Sequence variants of a minibinder against acyl carrier protein

The target was acyl carrier protein from Cytobacillus.

Target sequence: MDKKCISKKIDAVIKKELNLNDDFVLNHENNFVETLGLDSLMLVNLLVAFENDPLLQLNIAGLTYEDLENINTLTDYVLNQSKRS

Starting binder sequence: SKELELAYNAIMRDALLEANGILQRVYAEQNNQLSRRLRKKLLKLFAKMLFRGIRIIKEGGEQGKSVEEIKAEVQAATDEFEAEVKAAVAAANN

All structures and binding outcomes described here were predicted by computation, and none was measured.

The first variant, A47K/R52D, altered two residues on the binder's second helix, neither in steady contact with the target. Predicted binding was much stronger than for the starting design, and the variant became the baseline, the design on which further edits were made. Lys47 packed against target Leu43, while Asp52 made no lasting contact. The long lysine chain may have extended the nonpolar interface, but the two edits were not tested separately.

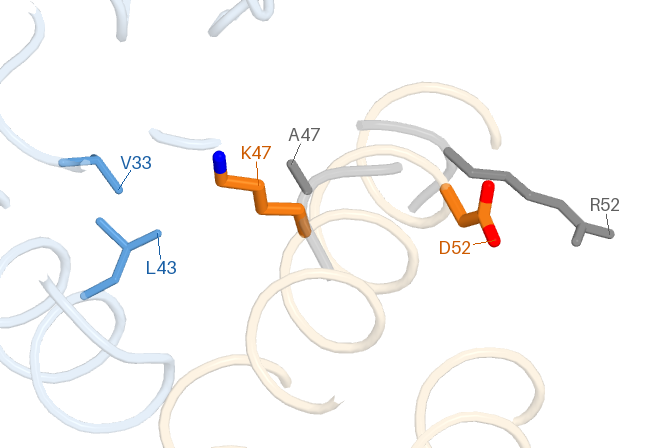
A47K/R52D with target Val33 and Leu43, showing old side chains in gray, new ones in orange and target residues in blue. Here and below, any dashes link polar atoms that lie close in one sampled model; the text follows the consensus of the predictions, so the two can differ.

E69Q removed a negative charge from the binder's third helix, where Glu69 had no steady partner on the target. The edit was computed to be favorable and joined the baseline. Gln69 also lay away from the target, so the contacts did not explain the gain.

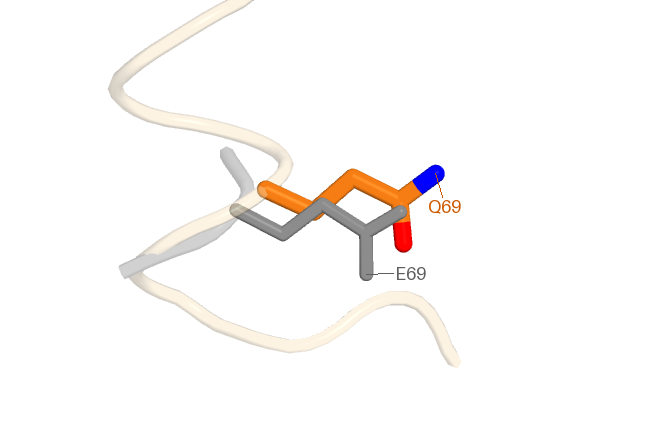
E69Q, with no target residue near enough to be drawn.

L23N placed a polar amide on the binder's first helix, where Leu23 had rested against target Ser40 and Leu41. The variant ranked far worse than the baseline and was dropped. Asn23 kept both neighbors and added a hydrogen bond to target Ser40, but binder Leu16 and Gln24 lost their contacts with target Val44 and Leu41, respectively. The new bond apparently could not replace leucine's nonpolar surface.

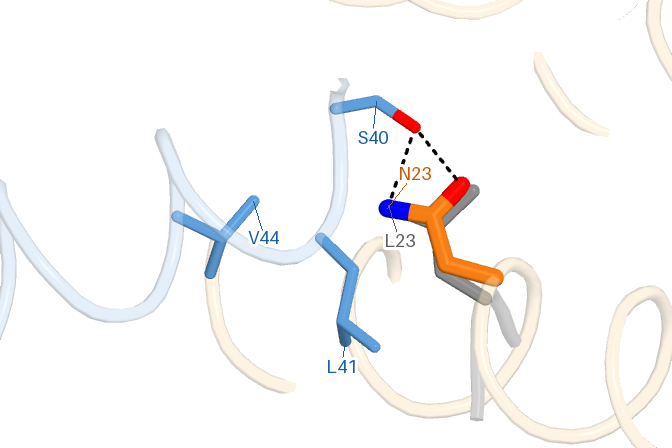
L23N with target Ser40, Leu41 and Val44.

In L43H, histidine replaced binder Leu43, a second-helix residue that lay against the target's own Leu43. This edit was predicted to diminish binding sharply and was not kept. His43 only grazed target Val33, Leu38, Asp39, Ser40 and Leu43, and nearby binder Phe46 and Lys47 each lost contact with a target leucine. A polar ring was probably a poor fit for this partly hydrophobic patch.

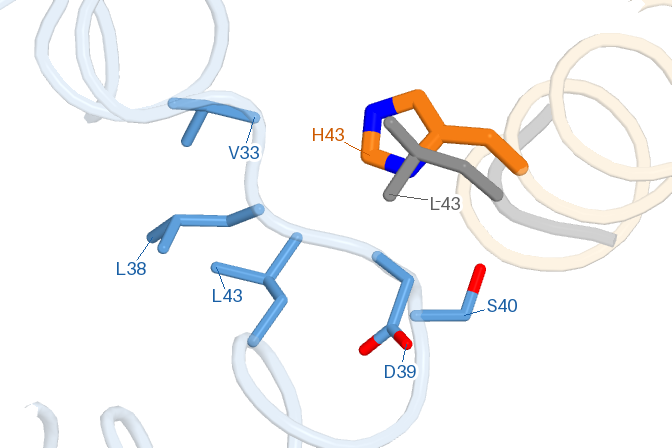
L43H with target Val33, Leu38, Asp39, Ser40 and Leu43.

L16W/N20Q enlarged two first-helix residues. Leu16 had touched target Val44, Leu47 and Ile60, while Asn20 had met target Val44 and hydrogen-bonded to target Asn45. The variant was expected to be a much weaker binder and was set aside. Gln20 preserved the asparagine's contacts, whereas Trp16 retained target Leu47 and Ile60 but lost Val44. The indole may have been too bulky, although either edit could have been responsible.

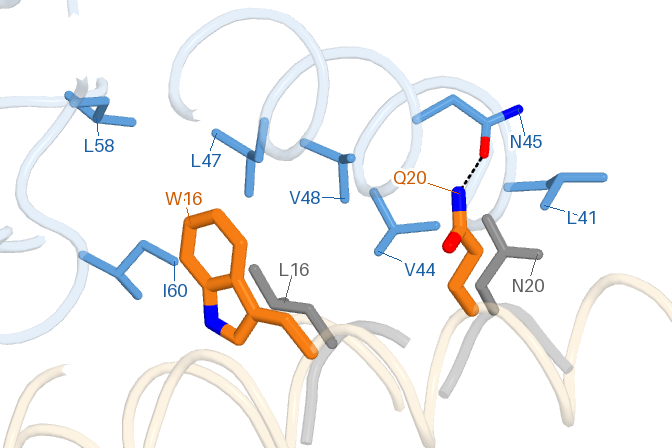
L16W/N20Q with target Leu41, Val44, Asn45, Leu47, Val48, Leu58 and Ile60.

F51K exchanged a second-helix aromatic ring, which had covered target Leu63, Thr64 and Tyr65, for a flexible, charged chain. Predicted binding was far weaker, and the baseline stood. Lys51 reached only target Tyr65, and binder Ile54 came away from target Ala61. This stretch of the target likely needed the broad, nonpolar face that phenylalanine provided.

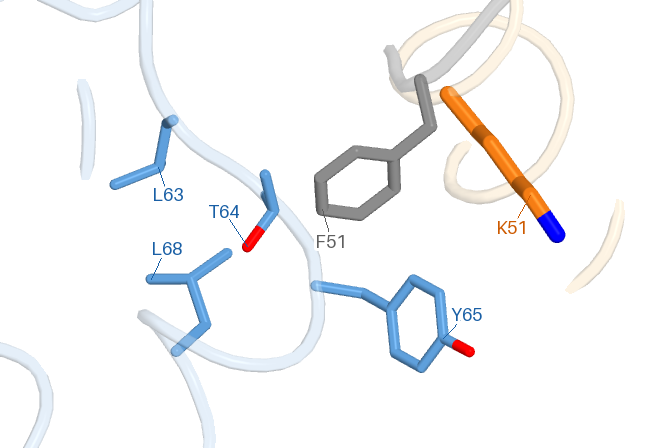
F51K with target Leu63, Thr64, Tyr65 and Leu68.

R39V shortened Arg39, a second-helix residue that had only brushed target Asp39. The change was computed to be strongly unfavorable and was discarded. Val39 did pack against the aspartate, while binder Leu16 lost target Val44. Arginine may have supplied an electrostatic attraction that required little direct contact and that a neutral side chain could not offer.

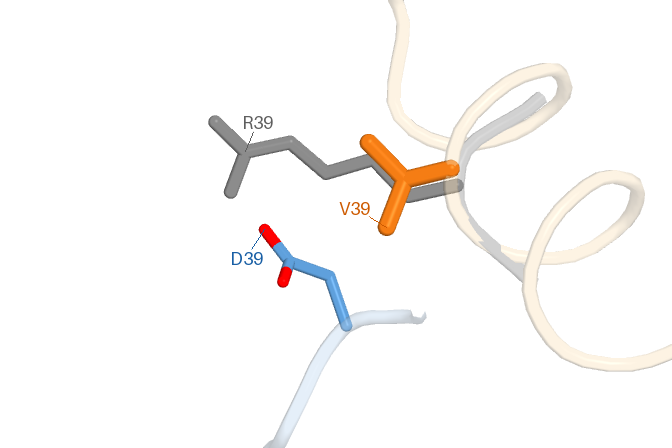
R39V with target Asp39.

L42H altered binder Leu42, on the second helix and in marginal contact with target Ser40. It ranked worse than the baseline, so leucine was retained. His42 was just as peripheral, but the hydrogen bond from binder Tyr27 moved from target Asp39 to Ser40, and binder Leu16 lost target Val44. The cost may therefore have been indirect, arising from a shift in how the helices sat.

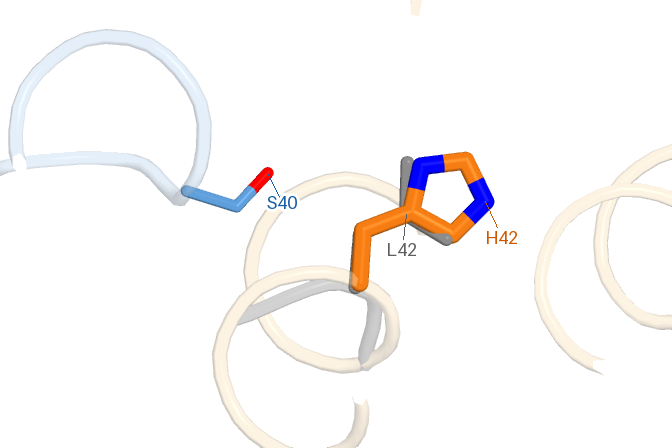
L42H with target Ser40.

Y27N/F51Y edited both interface helices. On the first, Tyr27 had hydrogen-bonded to target Asp39 and leaned on target Leu41; on the second, Phe51 had contacted target Leu63, Thr64 and Tyr65. Together the edits were predicted to diminish binding greatly, and neither was adopted. The binder could not be placed reliably on the target, leaving no new contacts to interpret.

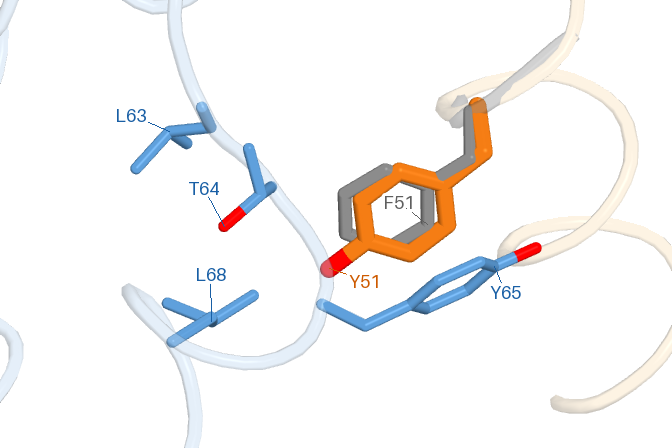
The F51Y edit of Y27N/F51Y, with target Leu63, Thr64, Tyr65 and Leu68.

Y27R/I54F put a positive charge in place of the same tyrosine, beside target Asp39 and Leu41, and enlarged second-helix Ile54, which had touched target Ala61 and Leu63. The variant ranked far worse and was not carried forward. Arg27 formed a salt bridge with target Asp39 but gave up Leu41, and Phe54 settled against target Ile60, Leu63 and Thr64. Binder Leu16, Phe46 and Lys47 each lost a packing partner. Loss of the tyrosine ring, added bulk at position 54, or both may have outweighed the charge pairing.

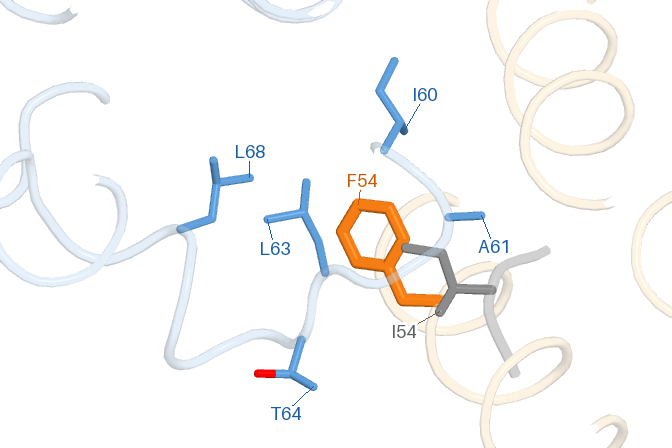
The I54F edit of Y27R/I54F, with target Ile60, Ala61, Leu63, Thr64 and Leu68.

F51Y was then made alone, adding a hydroxyl to the ring that lay over target Leu63, Thr64 and Tyr65. Predicted binding was much weaker, and Phe51 stayed. Tyr51 held target Thr64 and Tyr65 but, like lysine earlier, lost Leu63. The two results suggested that this site tolerated added polarity poorly, even when the aromatic ring was preserved.

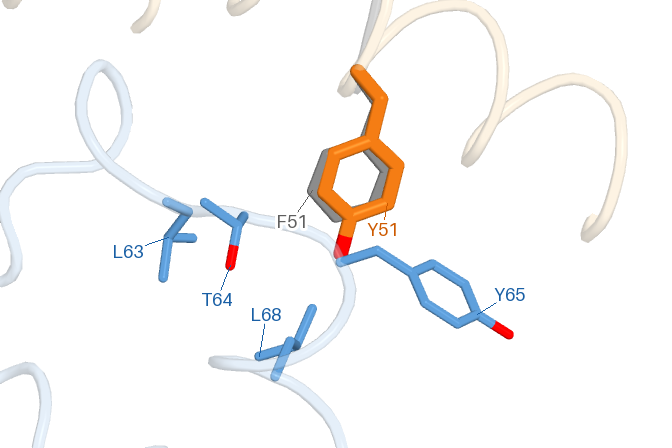
F51Y alone, with target Leu63, Thr64, Tyr65 and Leu68.

F46M/I54V reduced two hydrophobic side chains on the second helix. Phe46 had packed against target Leu43, Val44 and Leu47, and Ile54 against target Ala61 and Leu63. The pair was computed to be highly unfavorable and was rejected. Met46 touched target Ser40 and Val44 but neither leucine, whereas Val54 kept its predecessor's partners and added target Gly62. Lost aromatic packing was a plausible cause, though no variant isolated it.

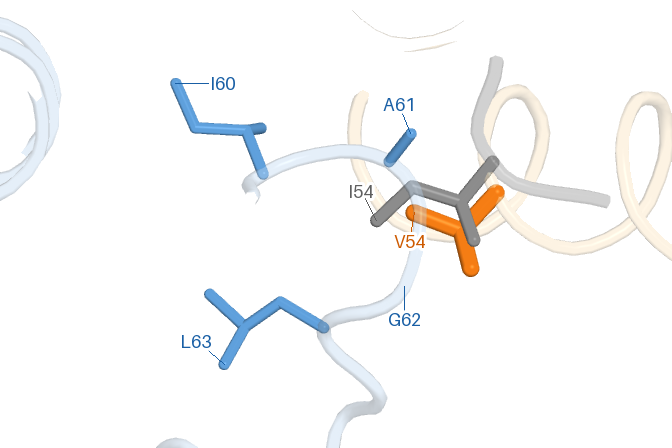
The I54V edit of F46M/I54V, with target Ile60, Ala61, Gly62 and Leu63.

L23V substituted a shorter, beta-branched residue for the binder leucine that met target Ser40 and Leu41. The resulting design was expected to be a far weaker binder, leaving the baseline unchanged. Val23 contacted only target Leu41, and binder Leu16 lost target Val44. Hydrophobicity alone seemed insufficient here; leucine's reach, and perhaps its greater preference for helices, also appeared to matter.

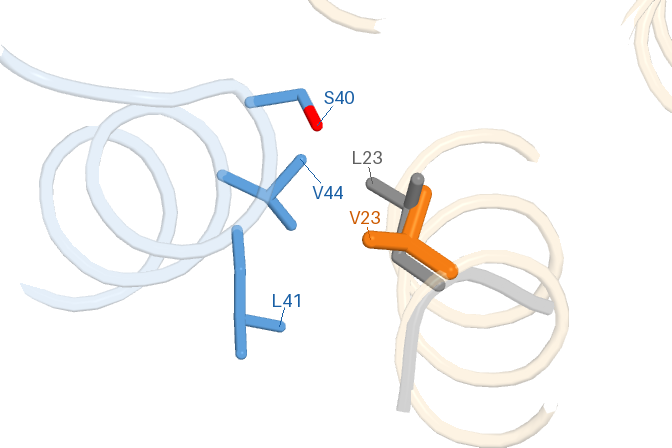
L23V with target Ser40, Leu41 and Val44.

L23A trimmed the same leucine, next to target Ser40 and Leu41, to a methyl group. It ranked far worse and was dropped. Ala23 scarcely reached either residue, binder Asn20 lost its hydrogen bond to target Asn45, and binder Leu16 lost target Val44. With the asparagine and valine results, this implied that position 23 needed both the length and the nonpolar character of leucine.

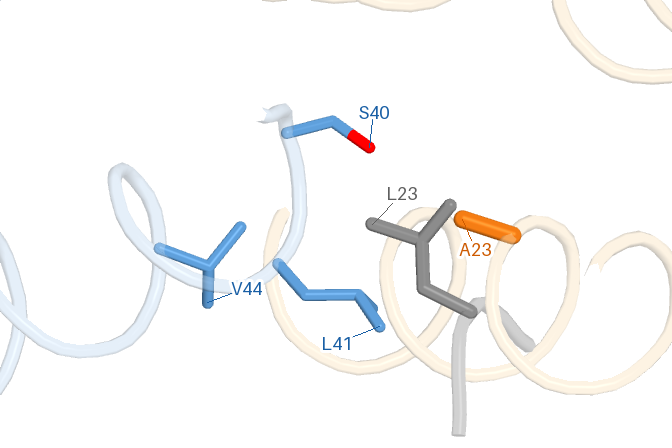
L23A with target Ser40, Leu41 and Val44.

L17W/L43Y introduced two aromatic residues. First-helix Leu17 had made only glancing contact with target Val48, and binder Leu43 had rested on target Leu43. The edits were predicted to diminish binding substantially and were not kept. Trp17 packed against target Val48 and Tyr43 against target Val33, Asp39 and Leu43, but binder Leu16 lost target Val44 and Leu47, and binder Lys47 moved from target Leu43 to Tyr65. The larger rings may have gained their contacts by displacing more valuable ones.

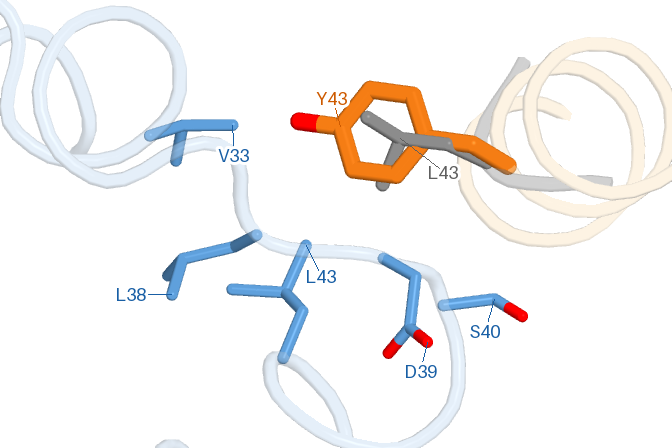
The L43Y edit of L17W/L43Y, with target Val33, Leu38, Asp39, Ser40 and Leu43.

E5M/R39L made two charged binder positions nonpolar. Glu5, early in the first helix, had touched target Ser85, and Arg39 had lain just within reach of target Asp39. Predicted binding was much weaker, so the baseline was retained. Met5 only skimmed target Asn59, Leu39 remained marginal to target Asp39, and binder Leu16 lost target Val44 and Leu47. As with R39V, removing a positive charge near the aspartate may have been costly, although E5M could also have contributed.

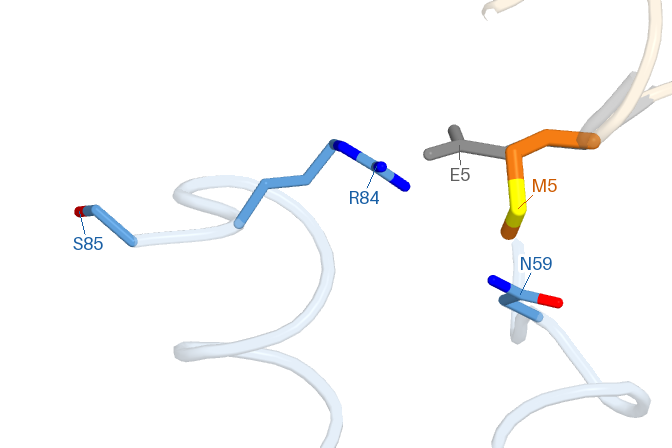
The E5M edit of E5M/R39L, with target Asn59, Arg84 and Ser85.

N9R lengthened first-helix Asn9, which had sat loosely among target Glu51, Asn59, Ile60 and Ala61. The edit was predicted to boost binding and entered the baseline. Arg9 hydrogen-bonded to the backbone of target Gln57 and packed against target Asn59, while binder Leu16 gained contact with target Val48. The longer side chain probably helped by carrying a hydrogen-bond donor to a backbone carbonyl in this target loop.

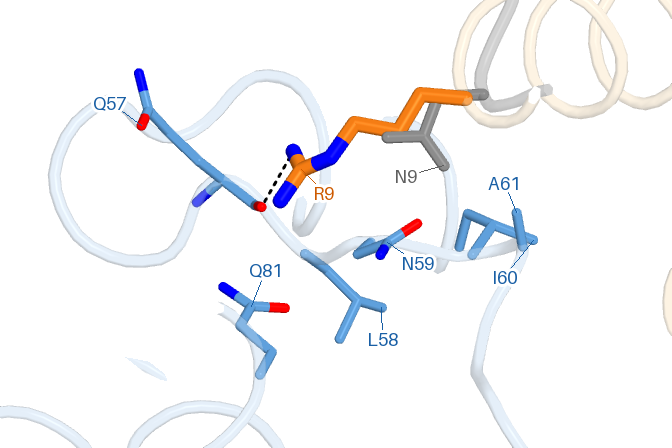
N9R with target Gln57, Leu58, Asn59, Ile60, Ala61 and Gln81.

R13H changed binder Arg13, one helical turn further on, which had packed against target Glu51, formed a salt bridge with it and hydrogen-bonded to target Asn52. Predicted binding was essentially unchanged, and the baseline kept arginine. His13 still lay against target Glu51 and hydrogen-bonded to it, without the salt bridge or the bond to target Asn52. A polar contact with the glutamate may have been enough.

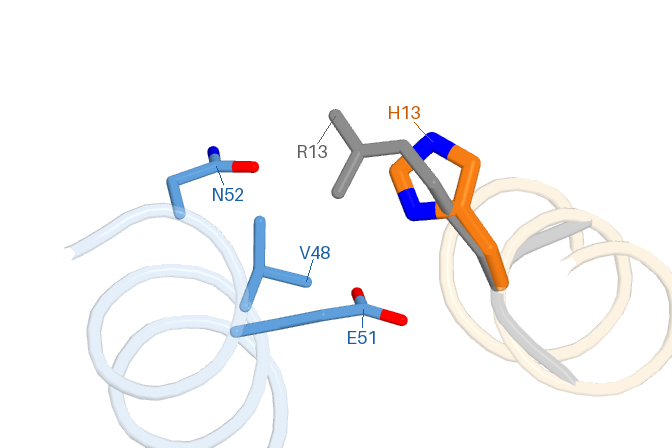
R13H with target Val48, Glu51 and Asn52.

The best design overall was A47K/R52D/E69Q/N9R. It ranked far better than the starting design, and its interface was predicted with confidence.

Final binder sequence: SKELELAYRAIMRDALLEANGILQRVYAEQNNQLSRRLRKKLLKLFKKMLFDGIRIIKEGGEQGKSVEQIKAEVQAATDEFEAEVKAAVAAANN

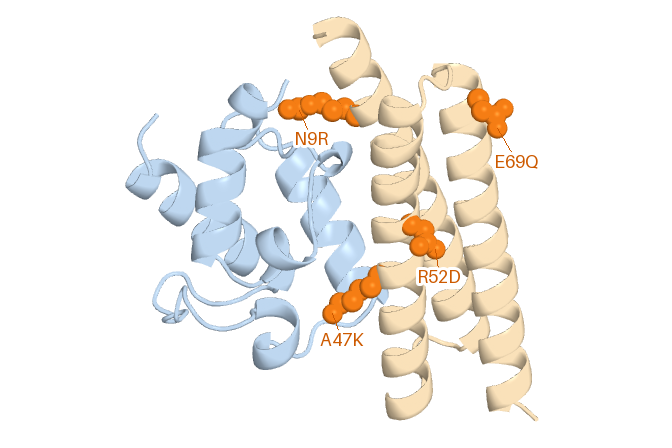
The final complex, with the target in pale blue, the binder in pale orange and side chains that differ from the start as orange spheres.

Overall, the predictions favored a binder whose first two helices presented closely fitted nonpolar side chains. Binder Leu16, Leu43, Phe46 and Leu50 covered the target surface around Leu43, Val44 and Leu47, while binder Met12, Phe51 and Ile54 covered the target stretch from Ile60 to Tyr65. Single edits most clearly supported leucine at binder positions 23 and 43 and phenylalanine at 51, with a smaller preference for leucine at 42.

Around that core, the favored design placed binder Arg39 and Tyr27 by target Asp39, binder Asn20 by target Asn45, and binder Arg9 by the backbone of target Gln57. Either arginine or histidine served at binder position 13, opposite target Glu51. Binder Lys47 and Asp52 were favored as a pair, as was Gln69 outside the interface. The predictions argued against making the core more polar, shortening binder Leu23 or replacing binder Arg39 with a nonpolar residue. They also disfavored every variant that put a larger aromatic residue at binder position 16, 17, 43 or 54, although the tryptophan, tyrosine and phenylalanine edits there were tested only in pairs.